Binder design against the RCK C-terminal domain of BF1818

The target was the RCK C-terminal domain of the uncharacterized transporter BF1818 from Bacteroides fragilis.

Target sequence: LEVQEKDDANKTYIAAFQVHNPAIFNKSIKDIAHMSYPKFVISRLWRDGNVSIPTSEKIIKEGDRLLVVTSEKDALALTVLFGE

Starting minibinder sequence: MSVREFLIKDLFDIGKKVTGGDPEAEKVLNKLKNREISAKDAKKYFEKRYDDPNFFQLFDFLEKQ

Predicted starting complex, target first:
């Protein structure tokens, strides 16, 4: 029982988030990751009708939609970080 | 698509941006895809040569698979 919960909590979770938290506007992915203890990878970014594959230097803007790789245990914290 | 397949695709896609399409880097990723090297060893190869923390974390997620 407890083992299943730990495995589920660490299970890789891939989800979309929308950027609405002013705390991360105009910051690079590298800088945002430094502000937060949850580990994540931003795989894709949608902006102005275009999709791109970002590197760590990419600057995040209000309204961006992000495809993010994380752990299930961290998904709620990332919802807060990005502002869903 | 499985989580592993997603992560491998991401490694190739983001890796192309990070490395500028370096053929030697793609060979390393192909070895990883084919399970000829570990995610930990592949990560070390890229950490020695590039500076992209978002990319490096993909290897950590892949290792769990």
């Amino acid at each position: 029982l407890e083992v299943q919960e730990k495995d589920d909590a660490n299970k890789t979770y891939i989800a979309a988030f929308q950027v609405h938290n002013p705390a991360i506007f105009n910051k690079s992915i590298k800088d945002i990751a430094h502000m937060s203890y949850p580990k994540f990878v931003i795989s894709r970014l949608w902006r102005d009708g275009n999709v791109s594959i970002p590197t760590s230097e990419k600057i995040i803007k209000e309204g961006d939609r992000l495809l993010v790789v994380t752990s299930e245990k961290d998904a709620l914290a990332l919802t807060v970080l990005f502002g869903e | 698509m499985s989580v592993r397949e997603f992560l491998i695709k991401d490694l190739f896609d983001i890796g192309k941006k990070v490395t500028g399409g370096d053929p030697e880097a793609e060979k390393v990723l192909n070895k990883l895809k084919n399970r000829e090297i570990s995610a930990k060893d592949a990560k070390k190869y890229f950490e020695k040569r590039y500076d992209d923390p978002n990319f490096f974390q993909l290897f950590d997620f892949l290792e769990k698979q």

All structures and binding effects described here were predicted by computation, and none was measured.

1. The first mutant swapped valine 3 to isoleucine and lysine 17 to valine in the binder's first helix. Val3 had rested on target Thr12, and Lys17 on target Ile53. With these swaps, the binder was predicted to end up binding about as well as before. Both new residues kept those partners and Val17 added target Thr55, apparently to little effect. The starting design remained the parent.

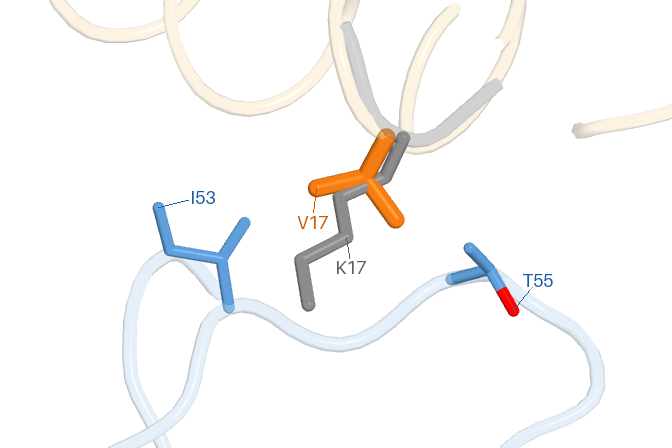
Binder lysine 17 to valine, with the old side chain in gray, the new one in orange, and target Ile53 and Thr55 in blue. Only one of the repeated predictions is pictured each time, with dashes for its possible hydrogen bonds; the description keeps to bonds found in a majority of the models.

2. This mutant swapped phenylalanine 6 to tryptophan and aspartate 52 to glutamine. Phe6, in the first helix, had lain against target Ile14, Leu67 and Val69, while Asp52, in a loop, had hydrogen-bonded to target Ser56. The parent was predicted to be slightly outperformed as a binder, and the mutant replaced it. Trp6 covered the same hydrophobic patch with a larger ring, and Gln52 added a hydrogen bond to target Glu57 while removing a negative charge near it. Either could have helped.

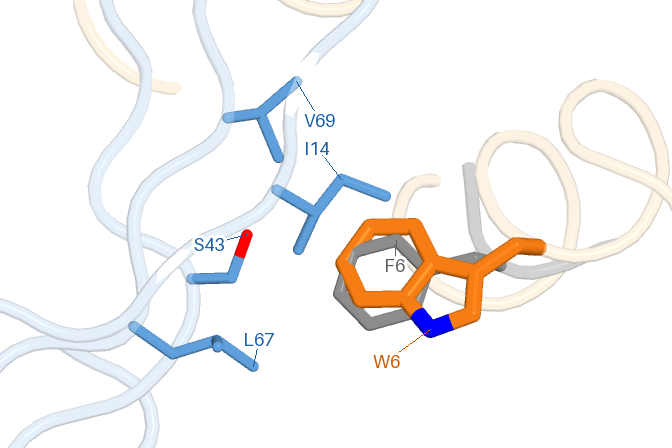
Binder phenylalanine 6 to tryptophan, with target Ile14, Ser43, Leu67 and Val69.

3. The swaps were lysine 17 to valine and glutamine 52 to aspartate. Lys17 had touched target Ile53 and Thr55, and Gln52 had bonded to target Ser56 and Glu57. In the model, the pair made the binder less sticky toward the target, so the parent stayed. Val17 reached only Ile53, Asp52 lacked the Glu57 bond, and binder Asp51 and Pro53 both parted from target Lys30. These losses may have outweighed new contacts made by binder Val3.

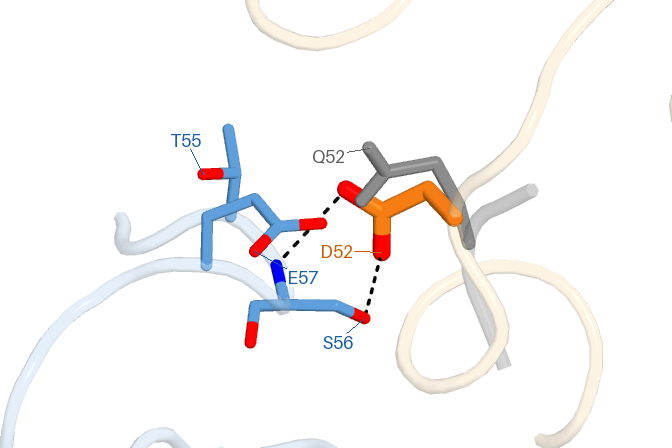
Binder glutamine 52 to aspartate, with target Thr55, Ser56 and Glu57.

4. Valine 3 to isoleucine and lysine 17 to valine were tried again, now alongside Trp6 and Gln52. Val3 had touched target Thr12, and Lys17 target Ile53 and Thr55. The binder ended up with better predicted binding, and this mutant became the parent. Ile3 stayed on Thr12, Val17 sat on Ile53, and binder Ile14 gained contact with target Ser43. Valine plausibly suited its nonpolar partner, but the same swaps had been neutral in mutant 1, so the benefit seemed to depend on the surrounding sequence.

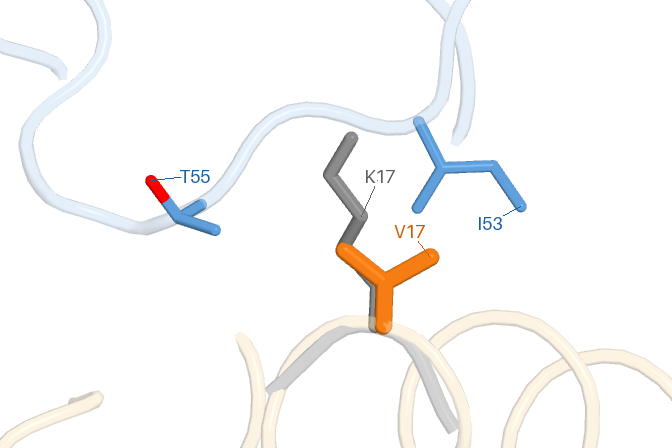
Binder lysine 17 to valine, beside target Ile53 and Thr55.

5. Next came isoleucine 14 to glycine and glutamine 52 to aspartate. Binder Ile14, in the first helix, had leaned on target Ser43 and Ile53, and Gln52 had bonded to target Ser56 and Glu57. The parent was predicted to be matched as a binder, and it was kept. Gly14 hardly reached Ile53, and Asp52 held Ser56 and touched target Thr55 but lost Glu57. The contacts did not explain why removing a whole side chain cost so little.

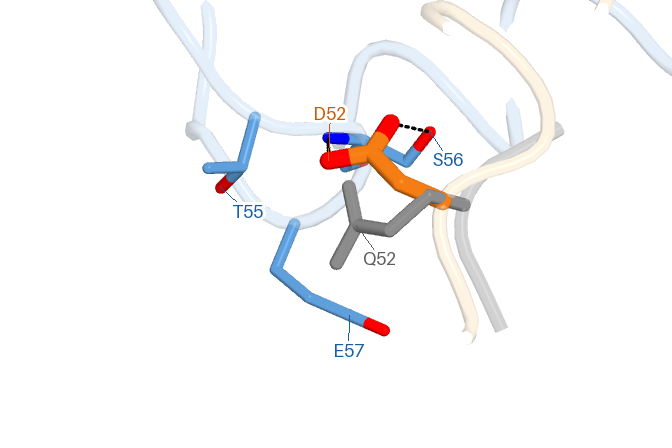
Binder glutamine 52 to aspartate, near target Thr55, Ser56 and Glu57.

6. This mutant combined aspartate 10 to glutamate, glutamine 57 to phenylalanine and aspartate 60 to glutamate. Asp10, in the first helix, had hydrogen-bonded to target Ser43 and formed a salt bridge with target Arg44. In the fourth helix, Gln57 had skimmed target Ala33 and Lys39 through Val41, and Asp60 had paired with Lys39. The swaps rendered the modelled binder far less sticky and were dropped. Phe57 lay on target Lys39 and Phe40, and the glutamates kept the salt bridges, but Glu10 lost Ser43. The longer acid may have fitted poorly there, though its effect was not isolated.

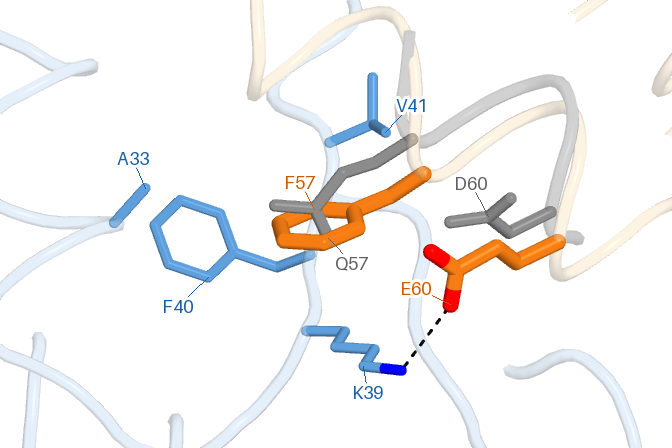
Binder glutamine 57 to phenylalanine and aspartate 60 to glutamate, with target Ala33, Lys39, Phe40 and Val41.

7. In the fourth helix, the swaps were leucine 58 to phenylalanine and lysine 64 to asparagine. Leu58 had nestled against target Val41 and Val69, and Lys64 had hydrogen-bonded to target Ser71. Predicted binding ended up far worse, and the parent stood. Phe58 touched only Val41, while Asn64 lost Ser71 and merely grazed target Asn10. The ring may have fitted the valines less well, and asparagine was probably too short to replace lysine.

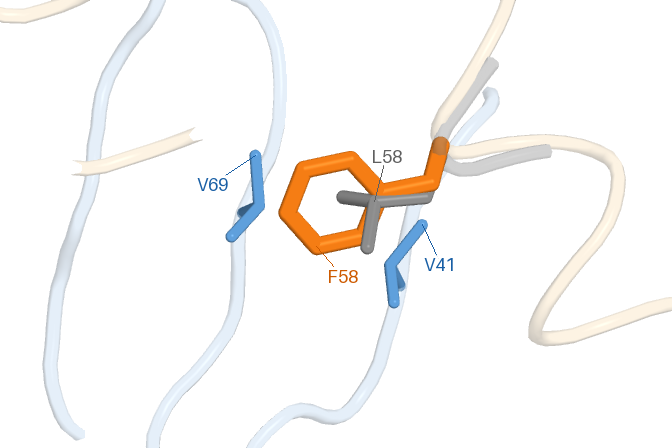
Binder leucine 58 to phenylalanine, with target Val41 and Val69.

8. This mutant swapped isoleucine 3 to valine and tryptophan 6 to valine. Ile3 had touched target Thr12, and Trp6 had covered target Ile14, Leu67 and Val69. The parent was predicted to remain the better binder by far. Val6 reached only target Ile14, and added contacts from binder Val3 and Leu7 did not compensate. Since earlier parents had carried Val3, losing the broad aromatic cover was the likelier cause.

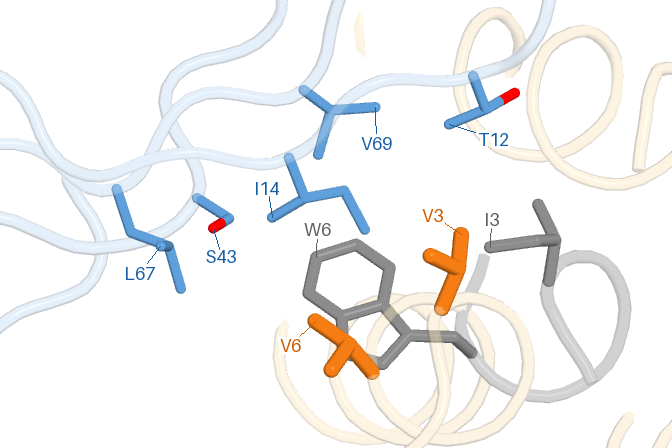
Binder tryptophan 6 to valine and isoleucine 3 to valine, with target Thr12, Ile14, Leu67 and Val69.

9. The swaps were isoleucine 14 to valine, asparagine 54 to phenylalanine and lysine 64 to glutamine. Asn54, in the fourth helix, had sat among target Ile29, Val41 and Ser56, hydrogen-bonding to the backbone of target Ile42. Binder Ile14 had touched target Ser43 and Ile53, and Lys64 had bonded to target Ser71. In the prediction, these swaps left the binder far less sticky, and none was kept. Phe54 shifted toward target Lys30 and Ala33 without the Ile42 bond, Val14 lost Ser43, and Gln64 only brushed Ser71. Displacing a snug polar side chain probably contributed.

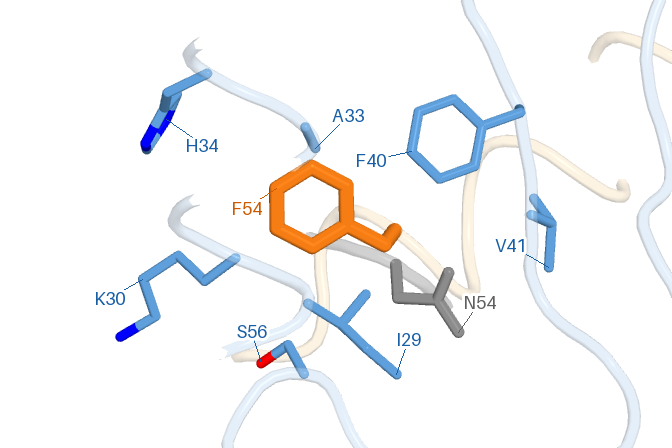
Binder asparagine 54 to phenylalanine, with target Ile29, Lys30, Ala33, Val41 and Ser56.

10. Aspartate 10 to asparagine was paired with proline 53 to glutamine. Asp10 had engaged target Ser43 and Arg44, and Pro53, at the start of the fourth helix, had rested on target Lys30 and Ser56. The binder was predicted to end up binding far worse, so the parent stayed. Asn10 made only a hydrogen bond to Arg44, Gln53 scarcely met Ser56, and binder Asn54 lost its bond to target Ile42. Removing either the charge or the rigid proline could have been responsible.

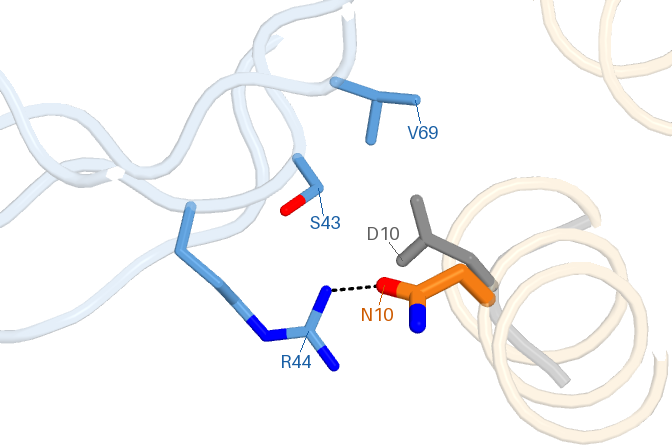
Binder aspartate 10 to asparagine, with target Ser43, Arg44 and Val69.

11. This mutant carried valine 17 to tyrosine, glutamine 57 to alanine and lysine 64 to glutamate. Val17 had touched target Ile53, Gln57 had lain loosely by target Ala33 and Lys39 through Val41, and Lys64 had bonded to target Ser71. The parent was computed to be the better binder and was retained. Tyr17 stayed on Ile53, Ala57 made only faint contact, and Glu64 traded Ser71 for a salt bridge with target Lys39. That bridge apparently did not offset the losses, which included binder Trp6's contact with target Leu67.

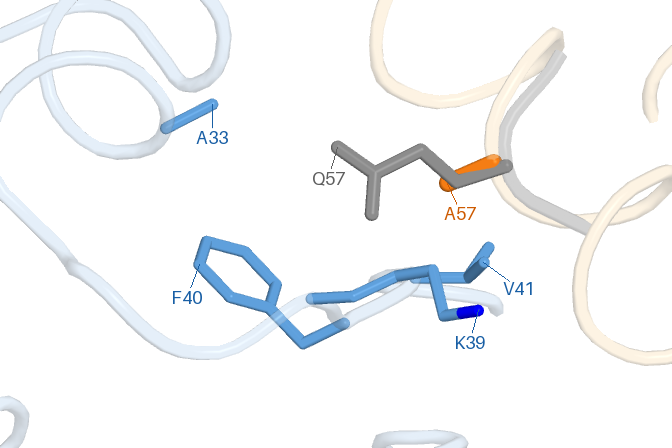
Binder glutamine 57 to alanine, with target Ala33, Lys39, Phe40 and Val41.

12. The swaps were isoleucine 14 to histidine, proline 53 to phenylalanine and glutamine 57 to leucine. Binder Ile14 had touched target Ser43 and Ile53, Pro53 had met target Lys30 and Ser56, and Gln57 had grazed the surface around target Val41. Together they made the modelled binder less sticky, and the parent stayed. His14 added a hydrogen bond to the Ser43 backbone, Leu57 settled on Val41, and Phe53 moved to target Ala33. However, binder Phe61 lost target Lys39 and binder Lys64 lost target Ser71, suggesting that the fourth helix sat less well.

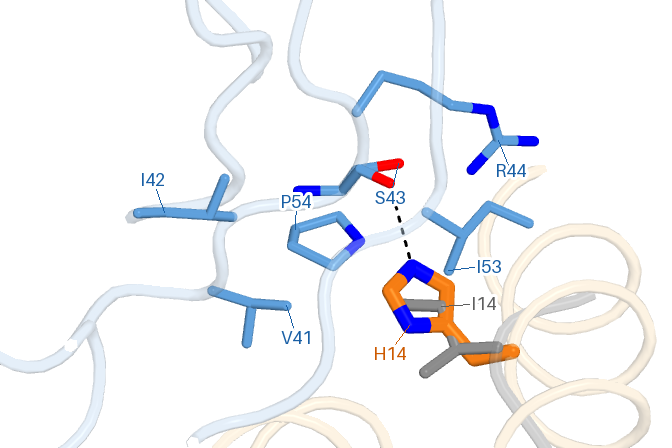
Binder isoleucine 14 to histidine, with target Ile42, Ser43, Arg44 and Ile53.

13. Aspartate 10 to glutamate was combined with asparagine 54 to tyrosine. Asp10 had held target Ser43 and Arg44, and Asn54 had bonded to the target's Ile42 backbone amid Ile29, Val41 and Ser56. Predicted binding ended up far worse, and both swaps were discarded. Glu10 again kept Arg44 but lost Ser43. Tyr54 retained the packing and the Ile42 bond, but its backbone no longer bonded to Ser56. Both side chains may have been too large for these sites.

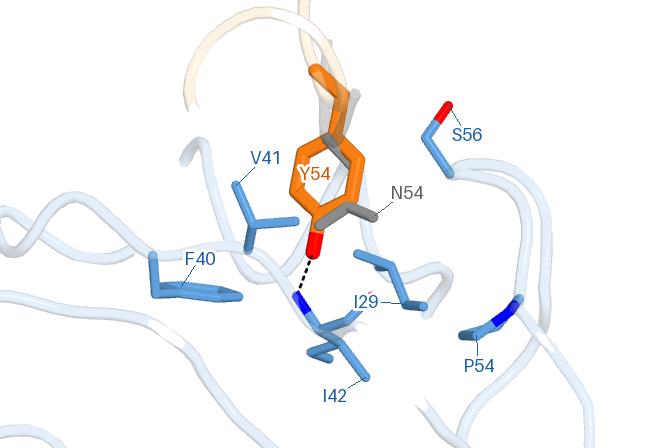
Binder asparagine 54 to tyrosine, with target Ile29, Val41, Ile42 and Ser56.

14. This mutant swapped isoleucine 14 to leucine, valine 17 to lysine and glutamine 52 to aspartate. Binder Ile14 had touched target Ser43 and shared target Ile53 with Val17, while Gln52 had bonded to target Ser56 and Glu57. The parent was expected to remain much the better binder. Leu14 and Lys17 still met Ile53, and Asp52 held Ser56, but Leu14 exchanged Ser43 for target Thr55. Binder Trp6 lost target Leu67 and Val69, and binder Asp10 lost Ser43, so the first helix may have shifted.

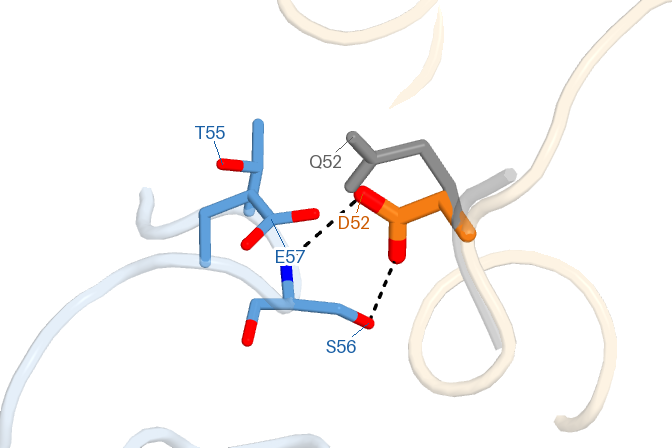
Binder glutamine 52 to aspartate, beside target Thr55, Ser56 and Glu57.

15. The swaps were isoleucine 14 to histidine, glutamine 52 to aspartate and glutamine 57 to methionine. Binder Ile14 had touched target Ser43 and Ile53, Gln52 had bonded to target Ser56 and Glu57, and Gln57 had skimmed target Ala33 and Lys39 through Val41. In the model, the swaps rendered the binder stickier, and this mutant became the parent. His14 kept the packing and bonded to the Ser43 backbone, Asp52 held target Thr55 and Ser56, and Met57 lay against Lys39 and Val41. The added bond and methionine's flexible nonpolar chain plausibly helped, though no swap was isolated. Unlike mutant 12, this one retained binder Pro53.

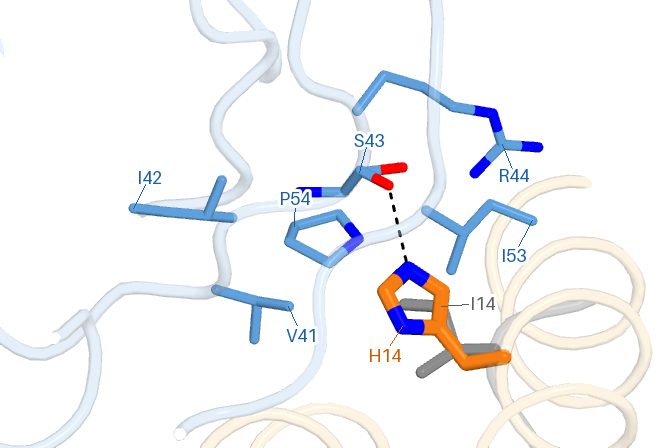
Binder isoleucine 14 to histidine, near target Val41, Ser43, Arg44 and Ile53.

16. This mutant swapped asparagine 54 to alanine and leucine 58 to tyrosine. Asn54 had contacted target Ile29, Val41 and Ser56 and bonded to the target's Ile42 backbone, while Leu58 had rested on Val41. The binder was predicted to end up binding far worse, and the parent stood. Ala54 retained only Ser56, Tyr58 found no new partner, and binder Met57 slid from target Lys39 and Val41 to Phe40. Alanine probably left its site underfilled, and tyrosine may have crowded its neighbours.

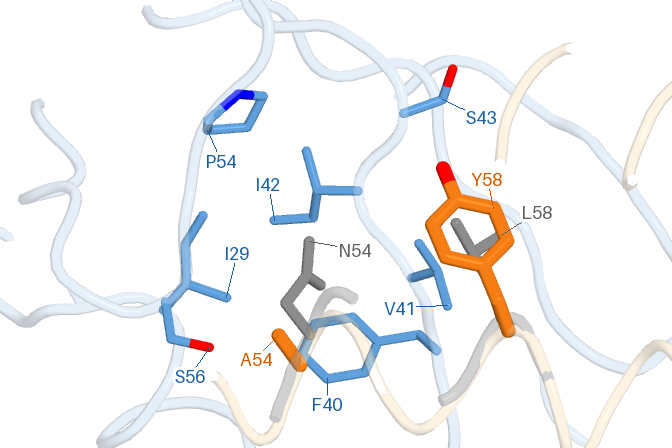
Binder asparagine 54 to alanine and leucine 58 to tyrosine, with target Ile29, Val41, Ile42 and Ser56.

The best design overall was mutant 15, predicted to bind far better than the starting design. It carried Ile3, Trp6, His14, Val17 and Met57, with position 52 back at aspartate.

Final sequence: MSIREWLIKDLFDHGKVVTGGDPEAEKVLNKLKNREISAKDAKKYFEKRYDDPNFFMLFDFLEKQ

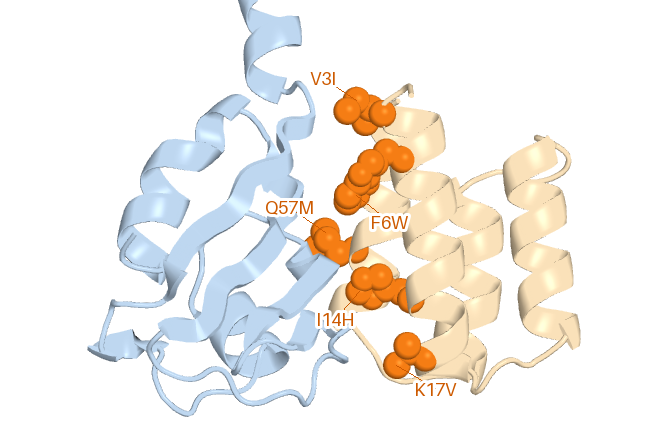
The whole final complex, with the target in pale blue, the binder in pale orange, and side chains that differ from the start as orange spheres.

The predictions favored an interface carried by the binder's first and fourth helices. In the first, they favored a large aromatic at position 6 over target Ile14 and Val69, and aspartate at 10, whose length and charge seemed to suit target Ser43 and Arg44. The best combination also placed branched nonpolar residues at 3 and 17, against target Thr12 and Ile53, and histidine at 14, within bonding reach of the Ser43 backbone.

In and near the fourth helix, the predictions favored aspartate or glutamine at 52 for target Ser56, proline at 53, and asparagine at 54 for the target's Ile42 backbone. Binder Met57, Leu58 and the never-varied Phe61 supplied nonpolar cover around target Val41, and Lys64 reached target Ser71. The changes to avoid were a small residue at 6, an aromatic at 58, and replacement of binder Asp10, Pro53, Asn54 or Lys64. Every mutant with such a change had weaker predicted binding, although each also carried at least one other swap.